# What Does a DUF1918 Domain Ask of a Nanobody?

The target is a DUF1918 domain-containing protein from Agromyces, and the binder is a nanobody. Every structure and outcome below is computed; none of it has been measured in an assay.

Target sequence: MEVIELRQTRELAAGDTLVNVHGRRFEVTKLVRVGRGIRVHYLTPEGDPGFFTAAPDAMSRVAAPIVVGSHAA

Starting nanobody sequence: QVQLVESGGGLVQPGGSLRLSCAASGSISSFYSVGWYRQAPGEQRESVASMLSSGTTSYADSVKGRFTISRDNAKNTVALQMNSLKPEDTAVYYCHANRQTFLTSTDYWGQGTQVTVSS

Backbone model:
């Protein structure tokens, strides 16, 4: 069981699963600071590389597993 | 840029078969979906068959059991095997692909190939 949580771009890490507005899942491969922004590199479900650049505090949708005993994610 | 080029159209008698092929200039494994549409004169373009990157296929009711979509990622081709053709299948057939990134969805179309089913 997974939930969609909002996470700041600066808090993303390789291996995280981003979820776009259509519900498709994209794996983060790396983050690179570019000026005042962060370039988020990812793989599409088809295995193609892509990226976008966002402000460090911009919110991203991340699929995260529900952790048993967590204090509400 | 992705280019799609169809081939294999032509004139065939009712009950006959044709195999359409679509060659892509880029890797077809990168597309969210590939497929075939058709348009007869005076009609709207309609989906005939599609295949998602997962391998899931969908067909128009009018062609189920007669048409089969397939792809060959190594050759960058998508094919439509059309059996038991009927006059109602007469149309221009278009190869279609959709690529999705995190932020965008882009459709690509071929120029079309004519299929005519007539006595």
């Amino acid at each position: 069981m997974e939930v969609i949580e909002l996470r700041q771009t600066r808090e993303l890490a390789a291996g995280d699963t981003l979820v776009n507005v259509h519900g498709r899942r994209f794996e983060v491969t790396k983050l690179v600071r570019v000026g005042r922004g962060i370039r988020v590199h990812y793989l599409t479900p088809e295995g193609d590389p892509g990226f976008f650049t966002a402000a460090p505090d911009a919110m991203s949708r991340v699929a995260a597993p529900i952790v048993v005993g967590s204090h509400a994610a | 840029q992705v280019q799609l080029v169809e081939s294999g159209g032509g004139l065939v008698q009712p009950g006959g078969s044709l195999r359409l092929s679509c060659a892509a200039s880029g890797s077809i494994s990168s597309f969210y979906s590939v497929g075939w549409y058709r348009q007869a004169p005076g009609e709207q373009r309609e989906s005939v068959a599609s295949m998602l990157s997962s391998g899931t296929t969908s067909y128009a009711d009018s062609v189920k059991g007669r048409f089969t979509i397939s792809r060959d990622n190594a050759k960058n081709t998508v094919a439509l095997q059309m059996n038991s053709l009927k006059p109602e299948d007469t149309a221009v057939y278009y190869c279609h692909a959709n690529r999705q990134t995190f932020l965008t969805s882009t459709d690509y179309w071929g120029q079309g190939t004519q299929v005519t089913v007539s006595s």

## CDR3 and the hydrophobic strands

Nanobody residues are numbered straight along the chain. F102, in the CDR3 loop, lies against the target's L18, V19, N20, F26, Y42 and F52, and its backbone hydrogen-bonds to N20 and Y42. The first mutant makes one change, F to L at position 102. Does a smaller hydrophobic side chain serve as well?

Prediction: the change is predicted to be strongly deleterious, and the starting sequence remains the working design. No trustworthy placement of the mutant on the target emerges, so its new contacts can't be read. A likely reason is size: L is hydrophobic like F, but it is smaller and has no aromatic ring to cover the same surface.

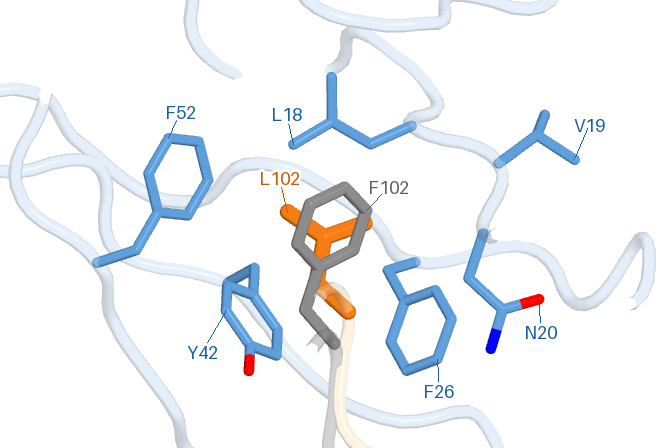
F102L in close-up, with the old side chain gray, the new one orange and the target's L18, V19, N20, F26, Y42 and F52 blue. These views use one predicted model apiece and draw its polar contacts as dashes; the discussion ignores those that don't recur across predictions.

Two residues earlier in CDR3, the nanobody's Q100 hydrogen-bonds to the target's R24. The next mutant changes Q to Y at position 100. What happens when a slim polar side chain becomes a large aromatic one?

Prediction: a large loss, so the working design keeps Q100. Again the computed complex is too uncertain to show where the new residue goes. The bulk of the Y ring may simply suit the space beside R24 poorly.

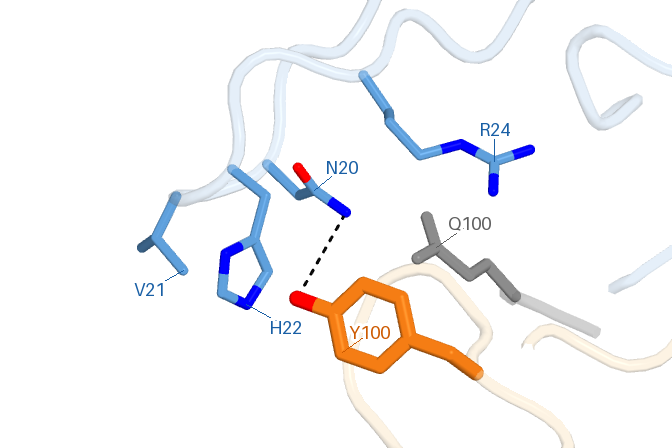
Q100Y in close-up, with the target's N20, V21, H22 and R24.

Now two CDR3 positions change together: T to G at position 101 and L to K at position 103. In the working design, T101 makes only slight contact with the target's N20, F26 and Y42, and L103 only grazes F52. Is there anything to gain from residues that touch so little?

Prediction: the double change is predicted to be beneficial, and this mutant becomes the working design. G101 still makes light contact, now reaching T44 as well, while K103 has no lasting contact. The notable difference is next door, where the nanobody's R99 forms a salt bridge with the target's D48. That pairing of opposite charges may account for the gain, but the two changes were not separated, so neither can claim it.

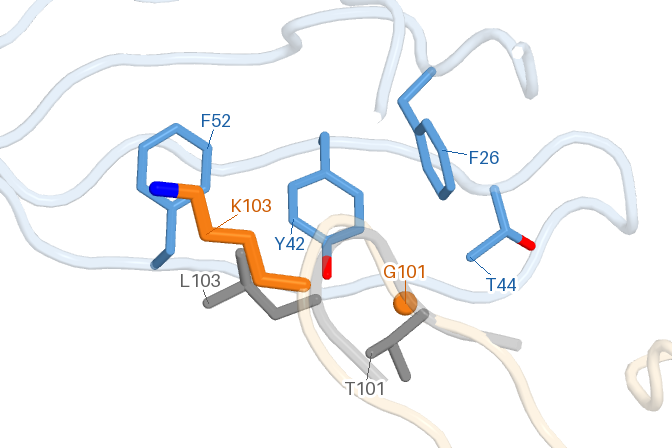
T101G and L103K in close-up, with the target's F26, Y42, T44 and F52.

## CDR1 beside D48

S30, in the nanobody's CDR1 loop, rests against the target's D48. This mutant changes S to V at position 30, swapping a small polar residue for a small hydrophobic one. Does a residue facing an acid need to be polar?

Prediction: apparently not, since the mutant is predicted to bind more tightly, and V30 is carried forward. V30 sits against D48 just as S30 did, and no other contact is seen to change. The contacts therefore don't explain the gain.

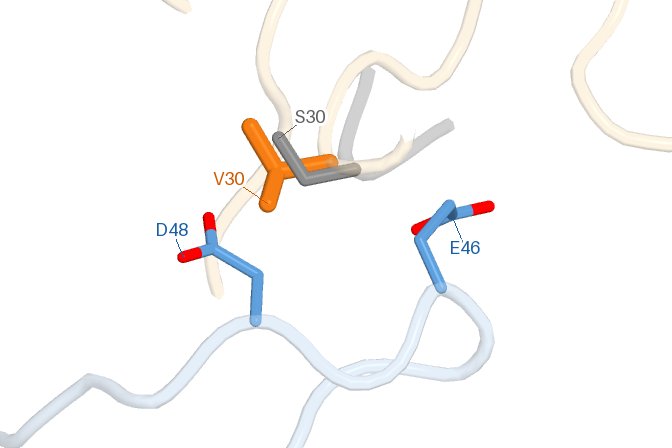
S30V in close-up, with the target's E46 and D48.

## CDR3 between R24 and D48

Position 100 comes up again, this time as Q to E. Q100 hydrogen-bonds to the target's positively charged R24. Does giving the nanobody a negative charge here improve matters?

Prediction: neutral, with the mutant faring about as well as the working design, which keeps Q100. E100 does form a salt bridge with R24 and hydrogen bonds to N20 and H22, and F102 comes to rest against S60. However, the backbone of F102 loses its hydrogen bond to N20. The new charge pairing may be offset by that loss.

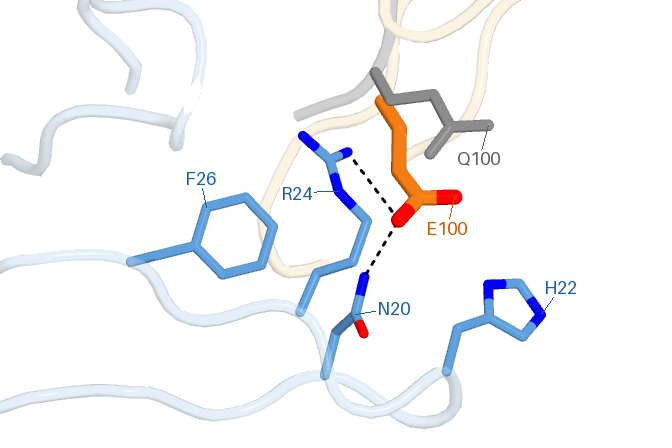
Q100E in close-up, with the target's N20, H22, R24 and F26.

The next mutant combines R to P at position 99 with F to M at position 102. R99 holds the salt bridge to the target's D48, and F102 covers the hydrophobic strands while its backbone bonds to N20 and Y42. Can the loop absorb both changes?

Prediction: the pair is predicted to be severely harmful, and the working design stands. No dependable arrangement of the complex is found. One plausible factor is that P offers D48 neither a charge nor a side-chain hydrogen bond, though the pair doesn't show how much each change contributes.

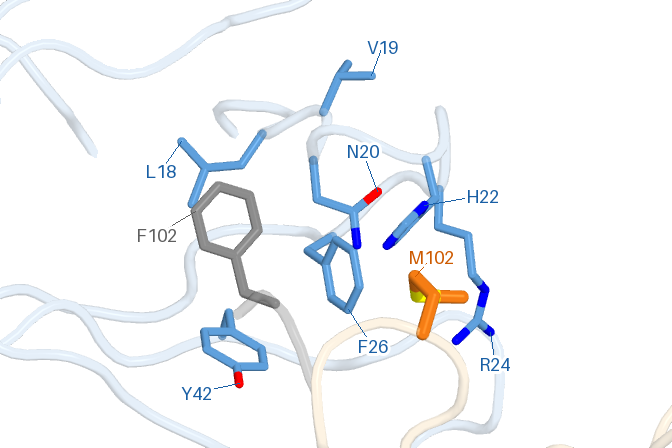
F102M in close-up, the mutant laid onto the earlier design's pose, with the target's L18, V19, N20, H22, R24, F26 and Y42.

## CDR1 and the F102 contact

Here F becomes Y at position 31 in CDR1, and F becomes I at position 102 in CDR3. F31 has only a glancing contact with the target's E46, whereas F102 has its broad hydrophobic contact and two backbone hydrogen bonds. Is a branched aliphatic residue enough at position 102?

Prediction: this mutant is expected to hurt, and neither change is kept. Y31 still only skims E46. I102 stays against L18, F26, Y42 and F52 but loses V19 and N20, along with the backbone hydrogen bond to N20. The smaller, non-aromatic I probably covers less of the patch, although the change at position 31 was made at the same time.

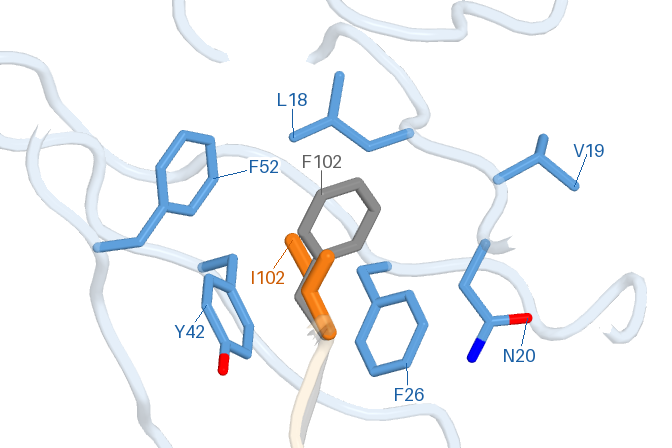
F102I in close-up, with the target's L18, V19, N20, F26, Y42 and F52.

The nanobody's Y32, also in CDR1, lies against the target's R24. The mutant changes Y to D at position 32. Opposite charges attract, so could D do the job better?

Prediction: a large loss, and Y32 stays in the working design. The mutant has no reliable predicted placement, so no D32 contact can be described. Whatever attraction the charge offers, D is short and lacks the broad aromatic surface that Y lays against R24, which may be what matters.

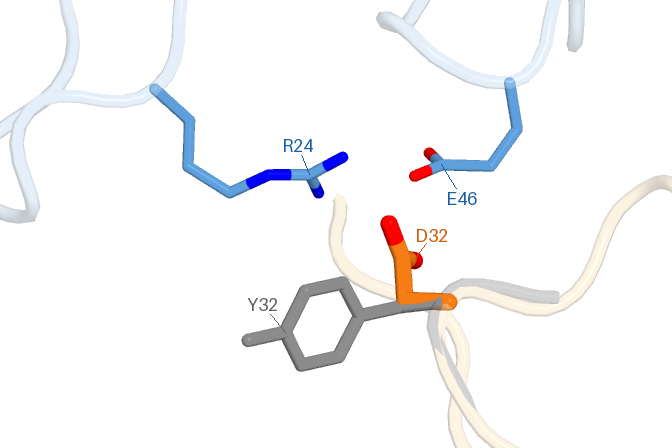
Y32D in close-up, the mutant laid onto the earlier design's pose, with the target's R24 and E46.

## CDR3 from position 99 to position 102

R99 of the nanobody has its salt bridge with the target's D48. The next mutant changes R to W at position 99, giving up the positive charge for a large aromatic side chain. Is the charge essential?

Prediction: it seems not to be, because the change is predicted to be helpful, and W99 joins the working design. W99 hydrogen-bonds to D48 and also lies against T44 and G50, while the backbone of F102 loses its bond to N20. W may do well because it pairs a wide nonpolar surface with the ability to hydrogen-bond.

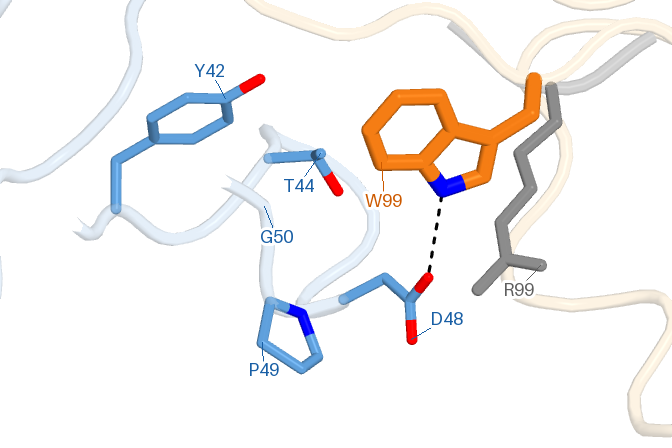
R99W in close-up, with the target's Y42, T44, D48, P49 and G50.

With W99 in place, Q100 still hydrogen-bonds to the target's R24. This mutant changes Q to M at position 100, which removes the polar group but keeps a long, slim side chain. Does the interface miss the hydrogen bond?

Prediction: the change is predicted to be harmless but no improvement, so Q100 is retained. M100 rests against H22 and R24 instead of hydrogen-bonding. The added nonpolar contact may roughly make up for the lost polar one.

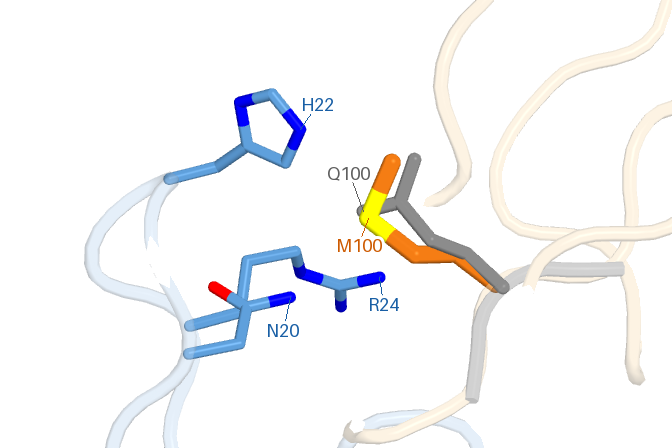
Q100M in close-up, with the target's N20, H22 and R24.

G101 makes only light contact with the target's N20, F26 and Y42. The mutant changes G to Y at position 101. Would a large side chain turn a weak contact into a strong one?

Prediction: quite the reverse, as the mutant is predicted to bind far more weakly, and G101 remains. The computed pose can't be trusted, so the position of Y101 is unknown. There may be no room for so much bulk at this point in the loop.

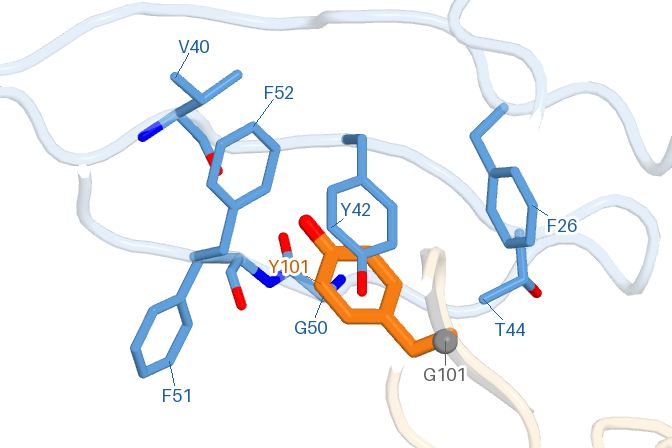
G101Y in close-up, the mutant laid onto the earlier design's pose, with the target's F26, V40, Y42, T44, G50, F51 and F52.

W99 lies against the target's T44 and G50 and hydrogen-bonds to D48. What if it becomes F, another aromatic residue, through a change of W to F at position 99?

Prediction: a large loss, which leaves W99 in the working design. F99 still meets T44 and D48, and the backbones of Q100 and F102 even gain hydrogen bonds to R24 and N20. But the side-chain hydrogen bond to D48 is gone, as is the contact with G50. F is smaller than W and its ring has no polar group, so aromaticity alone is probably not enough here.

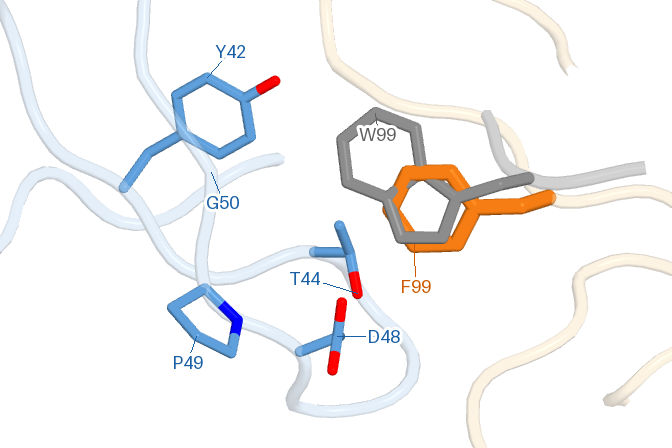
W99F in close-up, with the target's Y42, T44, D48, P49 and G50.

The change of F to L at position 102 now returns in the improved background. F102 still covers L18, V19, N20, F26, Y42 and F52 on the target, with a backbone hydrogen bond to Y42. Do the other changes make L acceptable?

Prediction: L102 is still deleterious, a plain loss this time, and F102 stays. A confident placement does appear, with the hydrogen bond to Y42 intact and only the contact with V19 missing. The smaller side chain probably fills the hydrophobic patch less well.

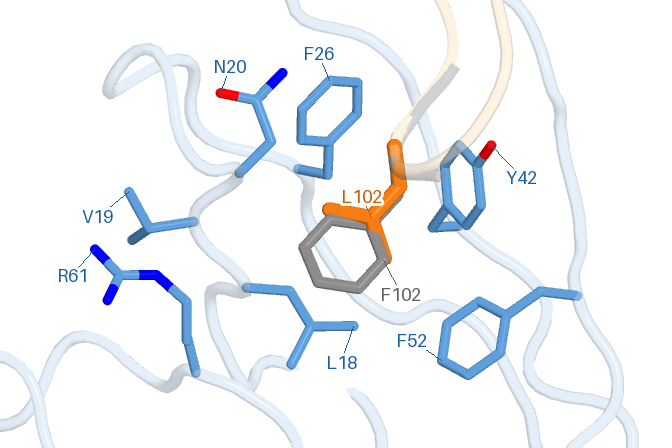
F102L in close-up, with the target's L18, V19, N20, F26, Y42, F52 and R61.

## CDR1 and CDR3 in combination

This mutant joins F to M at position 31 with Q to E at position 100. F31 has its faint contact with the target's E46, and Q100 its hydrogen bond to R24. Do the two changes work together?

Prediction: a gain, and both enter the working design. M31 touches E46 as lightly as before. E100 forms a salt bridge with R24, lies against it and bonds to it through its backbone, and also hydrogen-bonds to N20 and H22; F102 now reaches S60. Opposite charges at E100 and R24 probably contribute. Still, Q to E alone was neutral in an earlier background, and M31 was never tried alone, so the credit stays undivided.

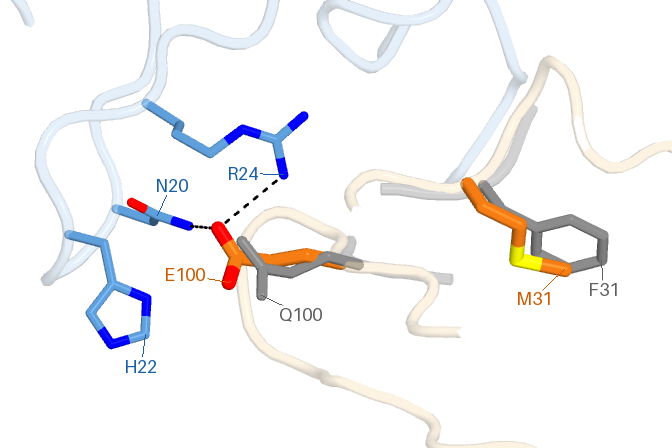
Q100E and F31M in close-up, with the target's N20, H22 and R24.

G101 still brushes N20, F26 and Y42 on the target. The mutant changes G to T at position 101, restoring the residue found in the starting sequence. Does it matter which one is there now?

Prediction: it matters a great deal, for the change is predicted to be strongly harmful, and G101 is kept. T101 makes the same light contacts, and E100 gains one with H22, but W99 comes away from T44 and F102 from S60. Even the modest bulk of T may disturb its neighbors.

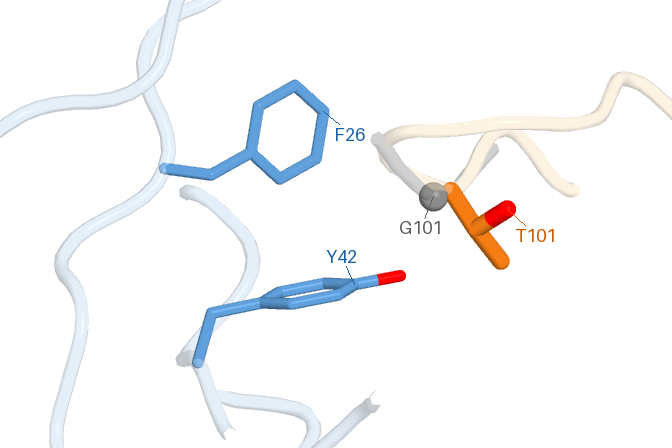
G101T in close-up, with the target's F26 and Y42.

Next, F becomes M at position 102 and K becomes I at position 103. F102 covers the hydrophobic patch and S60, with its backbone bonded to Y42, while K103 now lies against the target's F52. Can two flexible or aliphatic side chains take over?

Prediction: the pair is predicted to be neutral, so the working design is unchanged. M102 keeps everything except S60, and I103 stays against F52. G101 gains a backbone hydrogen bond to N20, while E100 no longer lies against R24. M is long and nonpolar, which may let it stand in for F, though the two changes were tested only together.

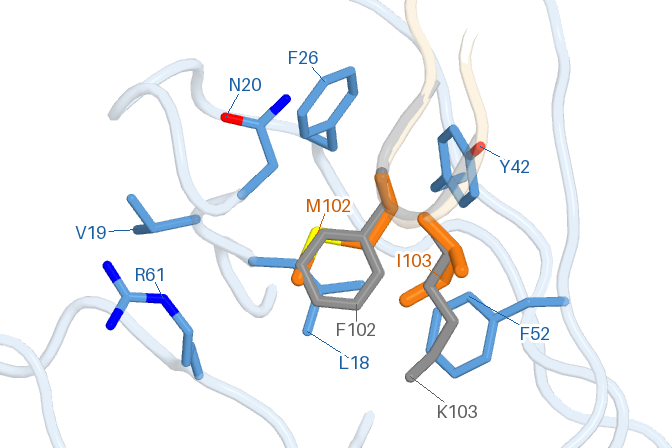
F102M and K103I in close-up, with the target's L18, V19, N20, F26, Y42, F52 and R61.

The following mutant changes Y to F at position 32 and F to L at position 102. Y32 lies against the target's R24, and F102 has the same broad contact as before. Can both aromatic positions be trimmed a little?

Prediction: the mutant is predicted to bind more weakly, and neither change is adopted. F32 stays against R24, and L102 loses only S60. G101 gains a backbone bond to N20, and E100 loses its contact against R24. Those same shifts accompany the neutral M and I pair, so the contacts alone don't explain the loss; the smaller size of L is a possible cause.

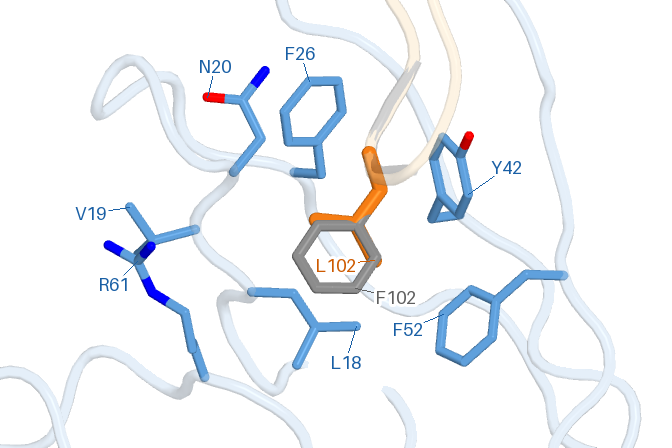
F102L in close-up, with the target's L18, V19, N20, F26, Y42, F52 and R61.

## The best design

The best design carries S30V, F31M, R99W, Q100E, T101G and L103K, and is predicted to bind far more tightly than the starting nanobody.

Final nanobody sequence: QVQLVESGGGLVQPGGSLRLSCAASGSISVMYSVGWYRQAPGEQRESVASMLSSGTTSYADSVKGRFTISRDNAKNTVALQMNSLKPEDTAVYYCHANWEGFKTSTDYWGQGTQVTVSS

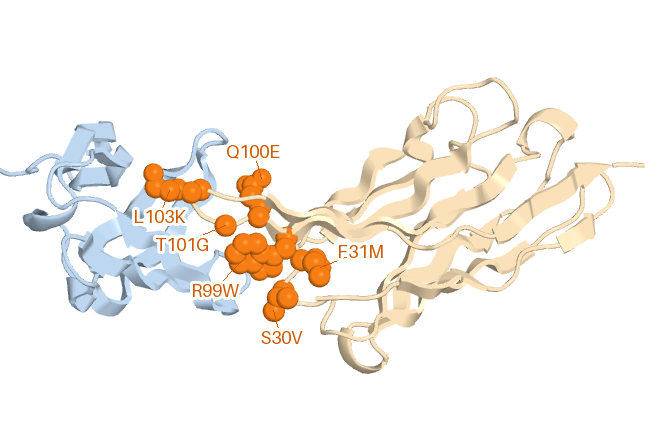
The whole final complex, with the target pale blue, the nanobody pale orange and the side chains that differ from the start shown as orange spheres.

## What this target wants from a binder

The predictions favor a CDR3 that does most of the work. Position 102 needs a large hydrophobic side chain against the target's L18, V19, F26, Y42 and F52. F is the safest choice; L is predicted to be worse each time it appears, I fares badly alongside another change, and M holds up only in one pairing. Position 99 favors W, which combines broad contact with a hydrogen bond to D48. R is workable there, but F is not an adequate substitute for W.

Beside R24, position 100 accepts slim side chains, whether Q, M or E, while Y is predicted to be harmful. The benefit of E is seen only together with M31. Position 101 favors G, and adding bulk to it in the improved design is costly. Position 103 looks more forgiving, since K and I can both lie against F52.

In CDR1, an aromatic residue at position 32 seems to suit R24, and a short acid does not. V at position 30 is favored over S for reasons the contacts leave open. In CDR2, S53 hydrogen-bonds to E46 in both the first and the final design, but no change tests its importance.

The broader lesson is to match size as well as chemistry: fill the hydrophobic patch, give D48 and R24 suitable partners, and avoid crowding the loop between them.